Biochemist: The target is an SIS domain-containing protein from Actinomycetes, possibly just one domain of it. Its sequence is: MIKVQSYADVLEETLASIPYGCLDRAVELLQGIRGSQTTVYCAGNGGSAATASHFATDLAKYCSSDPAQAIRAESLVDNPSLVTALTNDVGWQNIYSFQLQRKLRRDDVLVLFSVHGGSGAQEAGPWSQNLLGAAEIARKIGATVISFTGFDGGELSALADISILVRSWSTPLVEGWHSLAAHLIVEGLVSND

The starting design is a 63-residue minibinder: SDREILERYYAAIDEINALRREVLELFRAGEISEEEFRERIREFYELEEEVDRAYDEARRRSR

Modelled complex:
């Protein structure tokens, strides 16, 4: 029987390997867009969709107490009617790129959360394809891409301008670390405003 | 200066990102296998970890 305590050293090692310089870079970028028309769009699938919605909420509300210095942020997963309609009509792989083609502007920010990073269909499964498509559209439009990944970072990590890899091969642990890393960015935004 | 240290870190990270992107293009073109792509990406993350450590050391010495 594997006990939860056996993960203590692994968690500590993973924490030490987080690219805090890239988190600081994300803070600097987001501080620079305060009060502007620049918008942050967040997306992810499954548990990473919850992380994306939470981060967008924190940016839009917790980091944005002064309307004159507000960060415009939203999550592309928060309209389930739209998500199901797009899945039916244009396919799961296109649900984020469809929205971004209509919303995303040059110099906007796209934040993507993916445990697998979209590497190989057999490892990542088909649902990572919509995040790769989102990153491709963002690059074409000239928006900044921030990715949160795990495992080996996958294709998504190569498409990002700021690539935050959590060095773990456990889906639930990676998801937890992504939430922690996003909250560290939130702390940086609030503490350094 | 702290700003100069930070900018050198960003330049190094940007260089690594460009190399990762180049490897992705080779993989999508069918010029390298998925296994080789994953190994290359892993190597670049190991290099990035070394860059992170160098940045942390430089920051501490500048205080």
């Amino acid at each position: 029987m594997i006990k939860v305590q056996s993960y203590a050293d692994v968690l500590e090692e993973t924490l030490a390997s987080i690219p805090y310089g890239c988190l600081d870079r994300a803070v600097e970028l987001l501080q620079g867009i305060r009060g502007s028309q620049t918008t942050v769009y967040c997306a992810g699938n499954g548990g990473s969709a919850a992380t994306a919605s939470h981060f967008a909420t924190d940016l839009a509300k917790y980091c944005s107490s002064d309307p004159a210095q507000a960060i415009r942020a939203e999550s592309l997963v928060d309209n389930p009617s739209l998500v199901t309609a797009l899945t039916n009509d244009v396919g799961w792989q296109n649900i984020y790129s469809f929205q971004l083609q209509r919303k995303l502007r040059r110099d906007d920010v796209l934040v993507l959360f993916s445990v697998h990073g979209g590497s190989g269909a057999q490892e990542a499964g088909p649902w990572s394809q919509n995040l790769l498509g989102a990153a491709e559209i963002a690059r074409k439009i000239g928006a900044t891409v921030i990715s949160f990944t795990g495992f080996d970072g996958g294709e998504l990590s190569a498409l990002a301008d700021i690539s935050i890899l959590v060095r773990s091969w456990s889906t639930p642990l990676v998801e937890g670390w992504h939430s922690l890393a996003a909250h560290l960015i939130v702390e940086g935004l609030v503490s350094n405003d | 200066s702290d700003r100069e240290i930070l900018e050198r870190y960003y330049a190094a990270i940007d260089e690594i990102n460009a190399l990762r992107r180049e490897v992705l293009e080779l993989f999508r073109a069918g010029e390298i296998s998925e296994e080789e792509f994953r190994e290359r990406i892993r190597e670049f993350y190991e290099l990035e970890e070394e860059v992170d450590r160098a940045y942390d050391e430089a920051r501490r010495r500048s205080r």

Where does it sit on the target?

Structural biologist: All structures and binding effects here are computed, not measured. The site includes a helical stretch bearing the target's G21, C22, R25 and E28, a patch around E136 and R139, and the segment from D152 to R167. The binder meets it with two helices.

Biochemist: Each change is in the binder, and each variant is built on and compared with the best design so far, the template. In what direction, if any, does R21G move binding?

Structural biologist: Downward, in the prediction. The binder's R21, on the first helix, lies against the target's R139 despite their like charges, and hydrogen-bonds to the backbone of target A158 and A160. Glycine only grazes A158. Losing those contacts, and perhaps some helix stability, seems to outweigh any relief from repulsion. The template keeps R21.

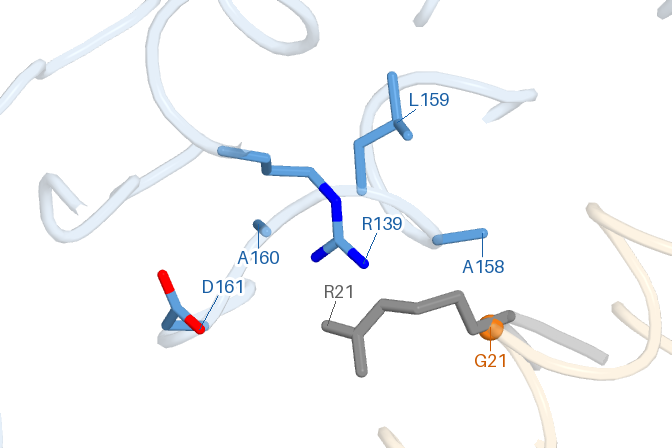
R21G, with the old side chain in gray, the new residue in orange, and target R139 and A158 to D161 in blue. The close-ups each come from a single predicted structure, whose polar contacts are dashed; some don't hold up in repeat predictions, and the text doesn't count them.

Biochemist: Do F27R and E34L together reduce the binder's hold?

Structural biologist: Yes, the predicted hold is greatly reduced, and neither is kept. In the template, F27 on the first helix brushes the target's E155, while E34 on the second rests against the target's G120. The variant cannot be placed reliably, so its contacts offer no explanation, and neither change can be singled out.

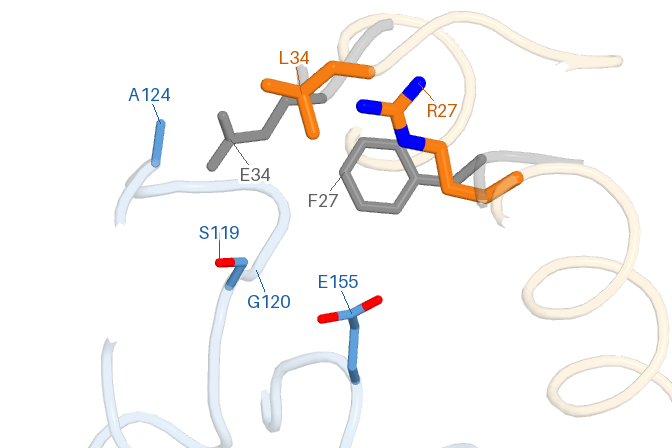
E34L and F27R, with target S119, G120, A124 and E155.

Biochemist: How does the variant with L6Y and L24R compare with the template in affinity?

Structural biologist: It is predicted to fall far short, so both leucines stay. On the binder's first helix, L6 hardly reaches the target's E28, whereas L24 nestles against target E155, A158 and L159. No dependable arrangement emerges for the variant. A long, charged arginine may suit that partly nonpolar patch poorly, though L6Y could contribute too.

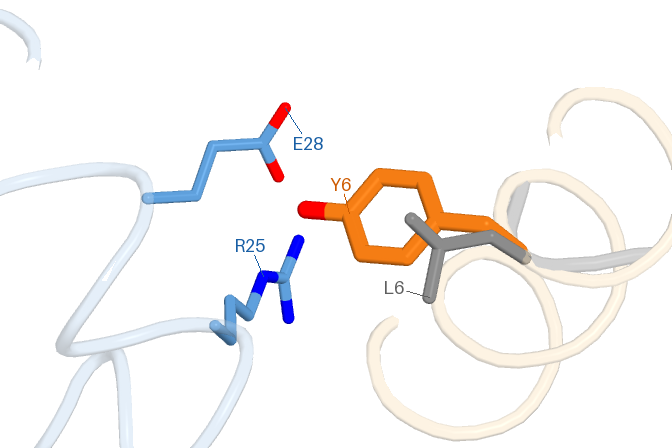
L6Y, with the variant laid onto the earlier design's pose, beside target R25 and E28.

Biochemist: Which way, if at all, does Y9W shift binding?

Structural biologist: Sharply downward, as modelled. The binder's Y9, on the first helix, lies against the target's G21 and hydrogen-bonds to the backbone of target C22. With tryptophan, the binder's placement becomes uncertain. The larger ring lacks the hydroxyl and plausibly fits less well so close to the target's backbone. Y9 stays.

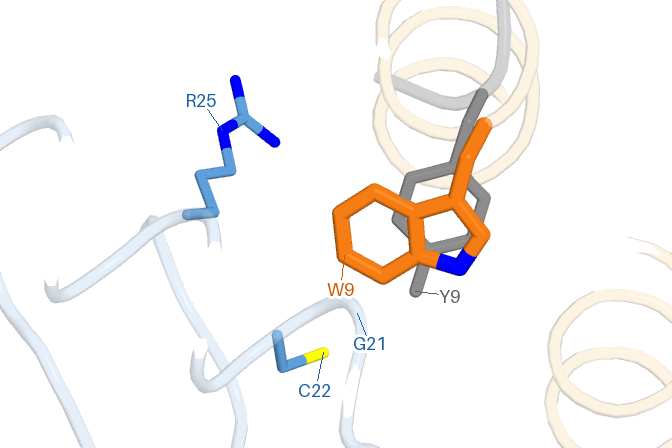
Y9W, with target G21, C22 and R25.

Biochemist: Does F27H with E49Q loosen the hold?

Structural biologist: No, the computed hold is about the same. Histidine at binder position 27 skims the target's E155, as phenylalanine does. On the second helix, E49 only brushes target S17 and R167, while glutamine settles against R167. That closer contact brings no evident gain, and the template is unchanged.

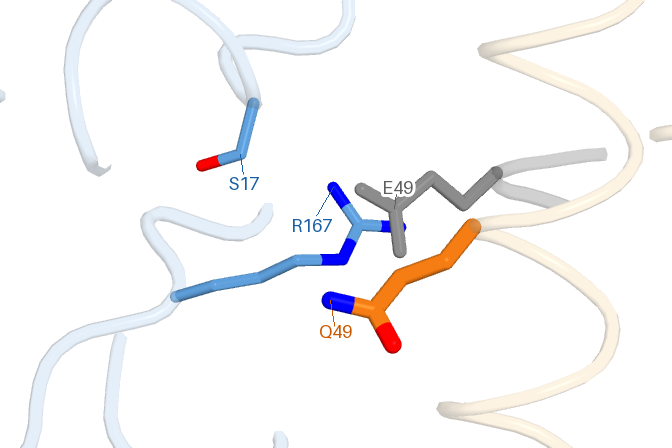
E49Q, with target S17 and R167.

Biochemist: How does Y9F with R21K measure up to the template?

Structural biologist: Its predicted affinity is far lower, and both changes are dropped. Phenylalanine lacks the hydroxyl for the bond to the target's C22. Lysine keeps the positive charge but lacks arginine's branched head, suited to bonding with the target backbone at A158 and A160. Either loss might matter, but there is no trustworthy model of this complex to show how.

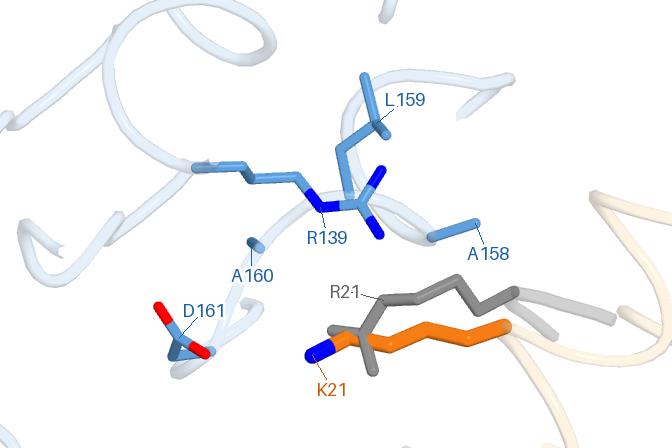
R21K, with target R139 and A158 to D161.

Biochemist: In what direction, if any, does L24I take binding?

Structural biologist: Steeply downward, by prediction. The binder's leucine fits against target E155, A158 and L159, while the isoleucine variant finds no convincing position. Isoleucine is just as large and also nonpolar, but branches nearer the backbone, which suggests that shape matters here. The template keeps L24.

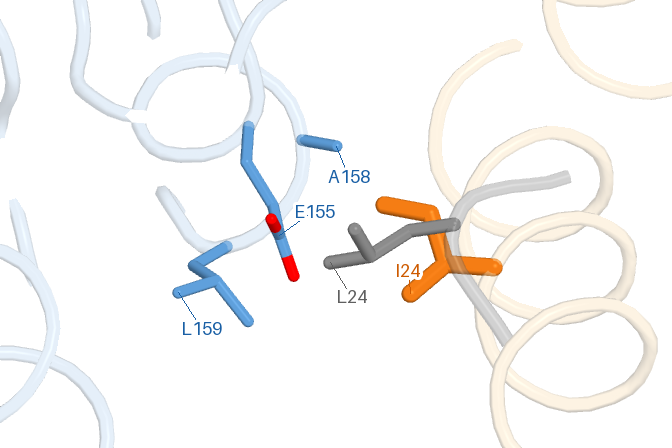
L24I, with target E155, A158 and L159.

Biochemist: Does Y45T weaken the hold?

Structural biologist: No, the predicted hold becomes firmer. On the binder's second helix, Y45 lies across target S157, L165 and R167, with hydrogen bonds to S157 and S163 and a backbone hydrogen bond to R167. Threonine retains only the packing against L165, but the binder's E49 gains a salt bridge to the target's R167. Perhaps the smaller side chain lets the helix settle more comfortably. Y45T enters the template.

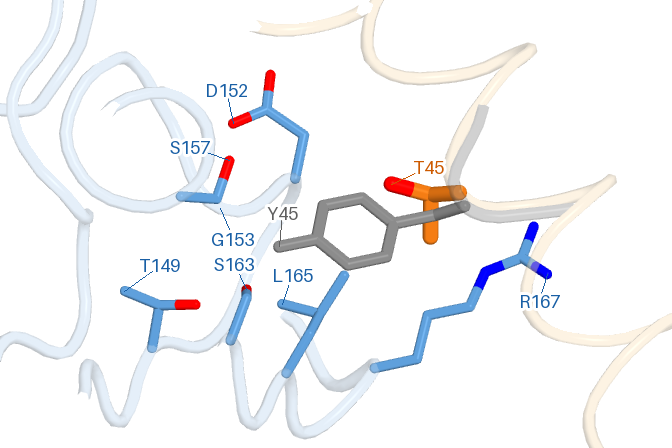
Y45T, with nearby target residues including S157, S163, L165 and R167.

Biochemist: How does R3M with D14N compare with this new template?

Structural biologist: It matches it closely in predicted affinity. In this template's first helix, R3 only grazes the target's E28, and D14 forms a salt bridge with the target's R25. Neither replacement keeps a steady contact. Binder Y9 and I13 pick up contacts with R25, which may compensate, although packing on target G21, P19 and R167 is lost. Neither change is carried forward.

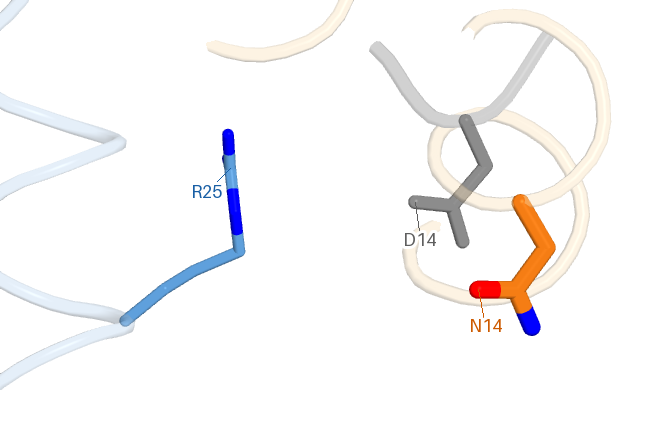
D14N, with target R25.

Biochemist: Which way, if any, do F27S and E49Q move binding?

Structural biologist: Neither way; predicted binding stays about where it is. Here the binder's F27 rests on the target's G120. Serine loses that contact, as does the binder's E34. Glutamine at position 49 still leans on the target's R167 but gives up the salt bridge. These interactions appear dispensable, and the template stands.

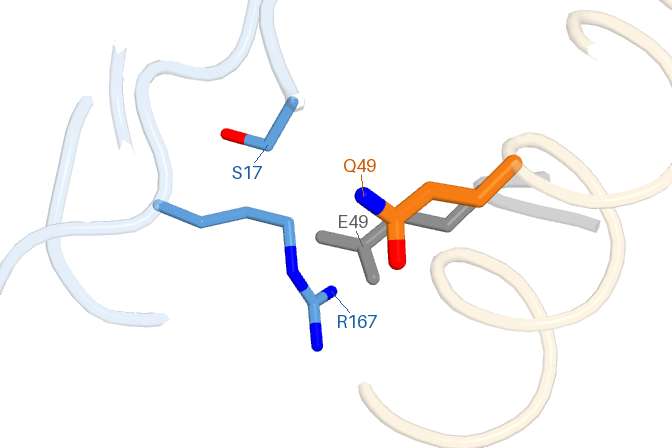
E49Q, with target S17 and R167.

Biochemist: Do V23A and E49F reduce the hold?

Structural biologist: No, it is expected to be firmer, and both join the template. Binder position 23, on the first helix, has no lasting target contact as valine or alanine. Position 49 trades its packing and salt bridge with target R167 for packing against target S17, while the binder's F27 comes away from the target's G120. The new ring contact is a plausible cause, but V23A may share the credit.

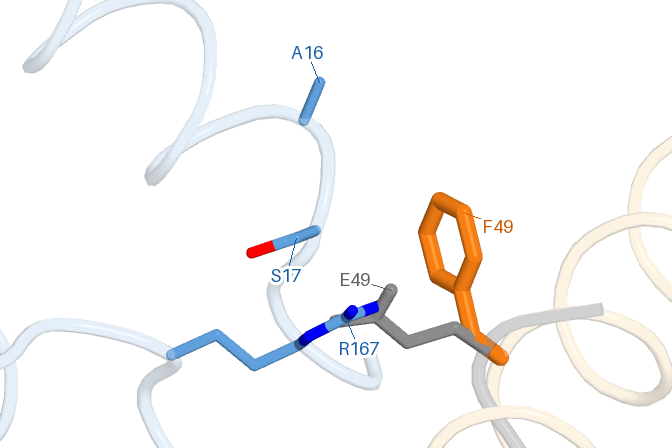
E49F, with target A16, S17 and R167.

Biochemist: Where does R21D stand against the template in affinity?

Structural biologist: Far below it, as computed. Aspartate replaces the binder arginine's like-charge contact with a salt bridge to the target's R139, which sounds attractive, but it no longer packs against that residue. I infer that reach and packing count for more here than opposite charge. The change is discarded.

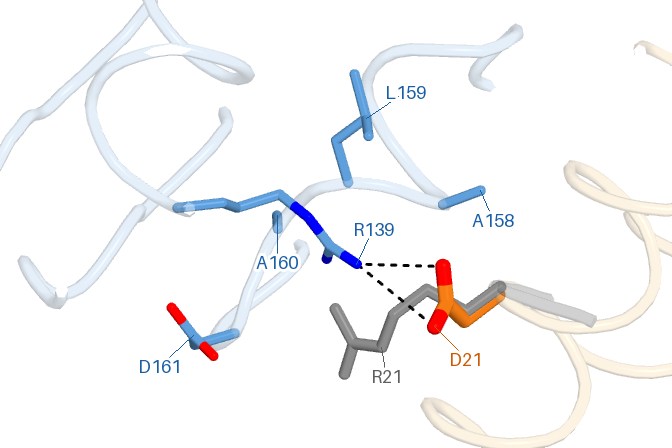
R21D, with target R139 and A158 to D161.

Biochemist: In what direction, if any, does E48M move binding?

Structural biologist: Strongly downward, in the prediction. The binder's E48, on the second helix, makes only glancing contact with target C22 and S163, and methionine has no steady partner. Elsewhere, binder F37 loses its packing against target G154. These small differences don't explain so large a drop. E48 stays.

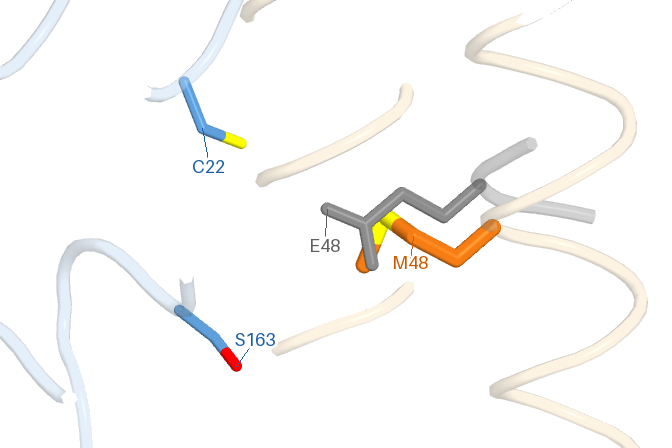
E48M, with target C22 and S163.

Biochemist: Does R21Y with E25M loosen the hold?

Structural biologist: No, the modelled hold tightens, and the template takes both. The binder's tyrosine preserves packing against the target's R139 without the like charge, and also lies against target L159. Binder position 25, on the same helix, has no steady target contact before or after, and binder F37 leaves target G154. A large, neutral ring seems to suit position 21, though its effect can't be separated from that of E25M.

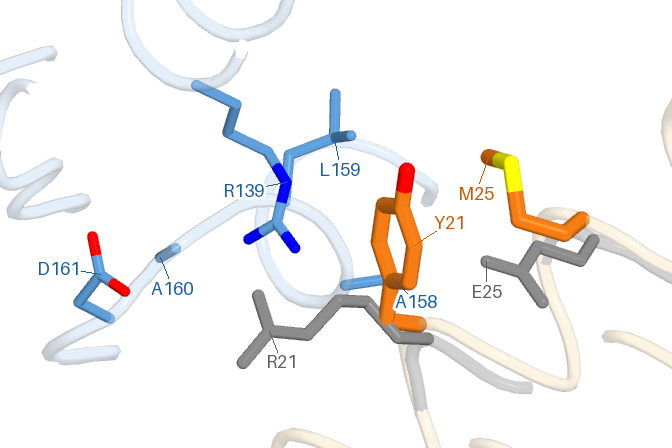
R21Y and E25M, with target R139 and A158 to D161.

Biochemist: How does E7K with F27K compare with the template?

Structural biologist: Their predicted affinities are about equal. Binder position 7, on the first helix, engages nothing steadily either way. Lysine at 27 turns a faint contact with the target's E155 into a salt bridge, and binder F37 returns to target G154. However, the binder's E34 now sits near the negative E155, which may offset those gains. Neither change is kept.

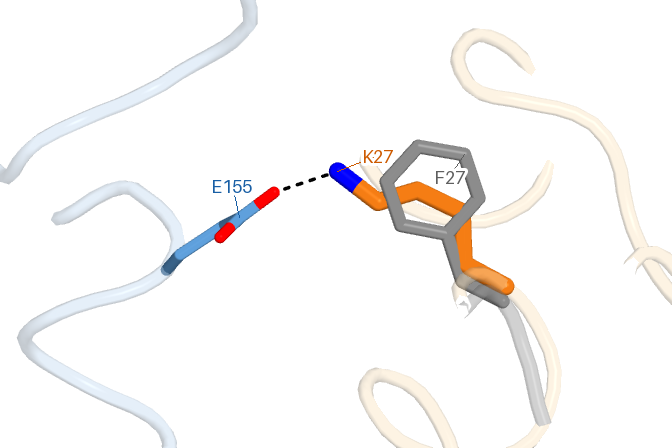
F27K, with target E155.

Biochemist: Which design comes out best overall?

Structural biologist: The one carrying R21Y, V23A, E25M, Y45T and E49F. It is predicted to bind far better than the starting design, and its interface is modelled with confidence. Its sequence is: SDREILERYYAAIDEINALRYEALMLFRAGEISEEEFRERIREFTELEFEVDRAYDEARRRSR

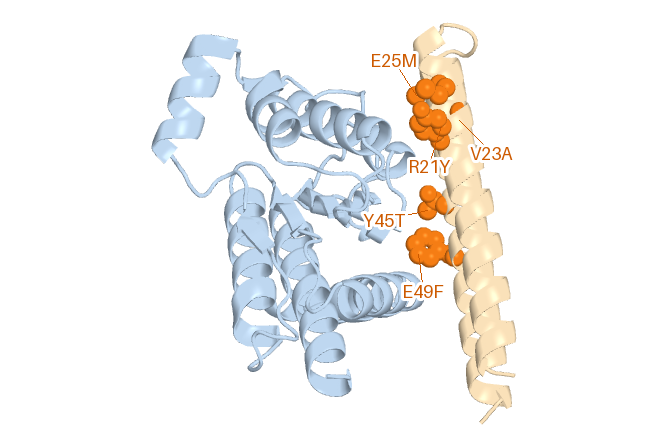
The whole final complex, with the target in pale blue, the binder in pale orange, and side chains that differ from the start as orange spheres.

Biochemist: So what does this target want from a binder?

Structural biologist: On the first helix, the predictions favor tyrosine at 9 against target G21 and C22, leucine at 24 against target E155, A158 and L159, and a large side chain at 21, with tyrosine reaching target R139 and L159. Around these, binder R3, D14 and R28 form salt bridges to the target's E28, R25 and E136/E155 respectively, although the D14 bridge appears expendable. Binder Y10, N17 and R20 add contacts that no variant tests.

On the second helix, they favor a small threonine at 45 against target L165 and, alongside V23A, phenylalanine at 49 against target S17. Binder R38 and E46 pair with target D152 and R167 in the best design.

They disfavor tryptophan at binder position 9, isoleucine at 24, glycine or aspartate at 21, and methionine at 48, as well as the pairs F27R with E34L, L6Y with L24R, and Y9F with R21K. Position 27 otherwise tolerates varied side chains. Overall, predicted binding seems to depend more on how well a side chain fits than on adding salt bridges or hydrogen bonds.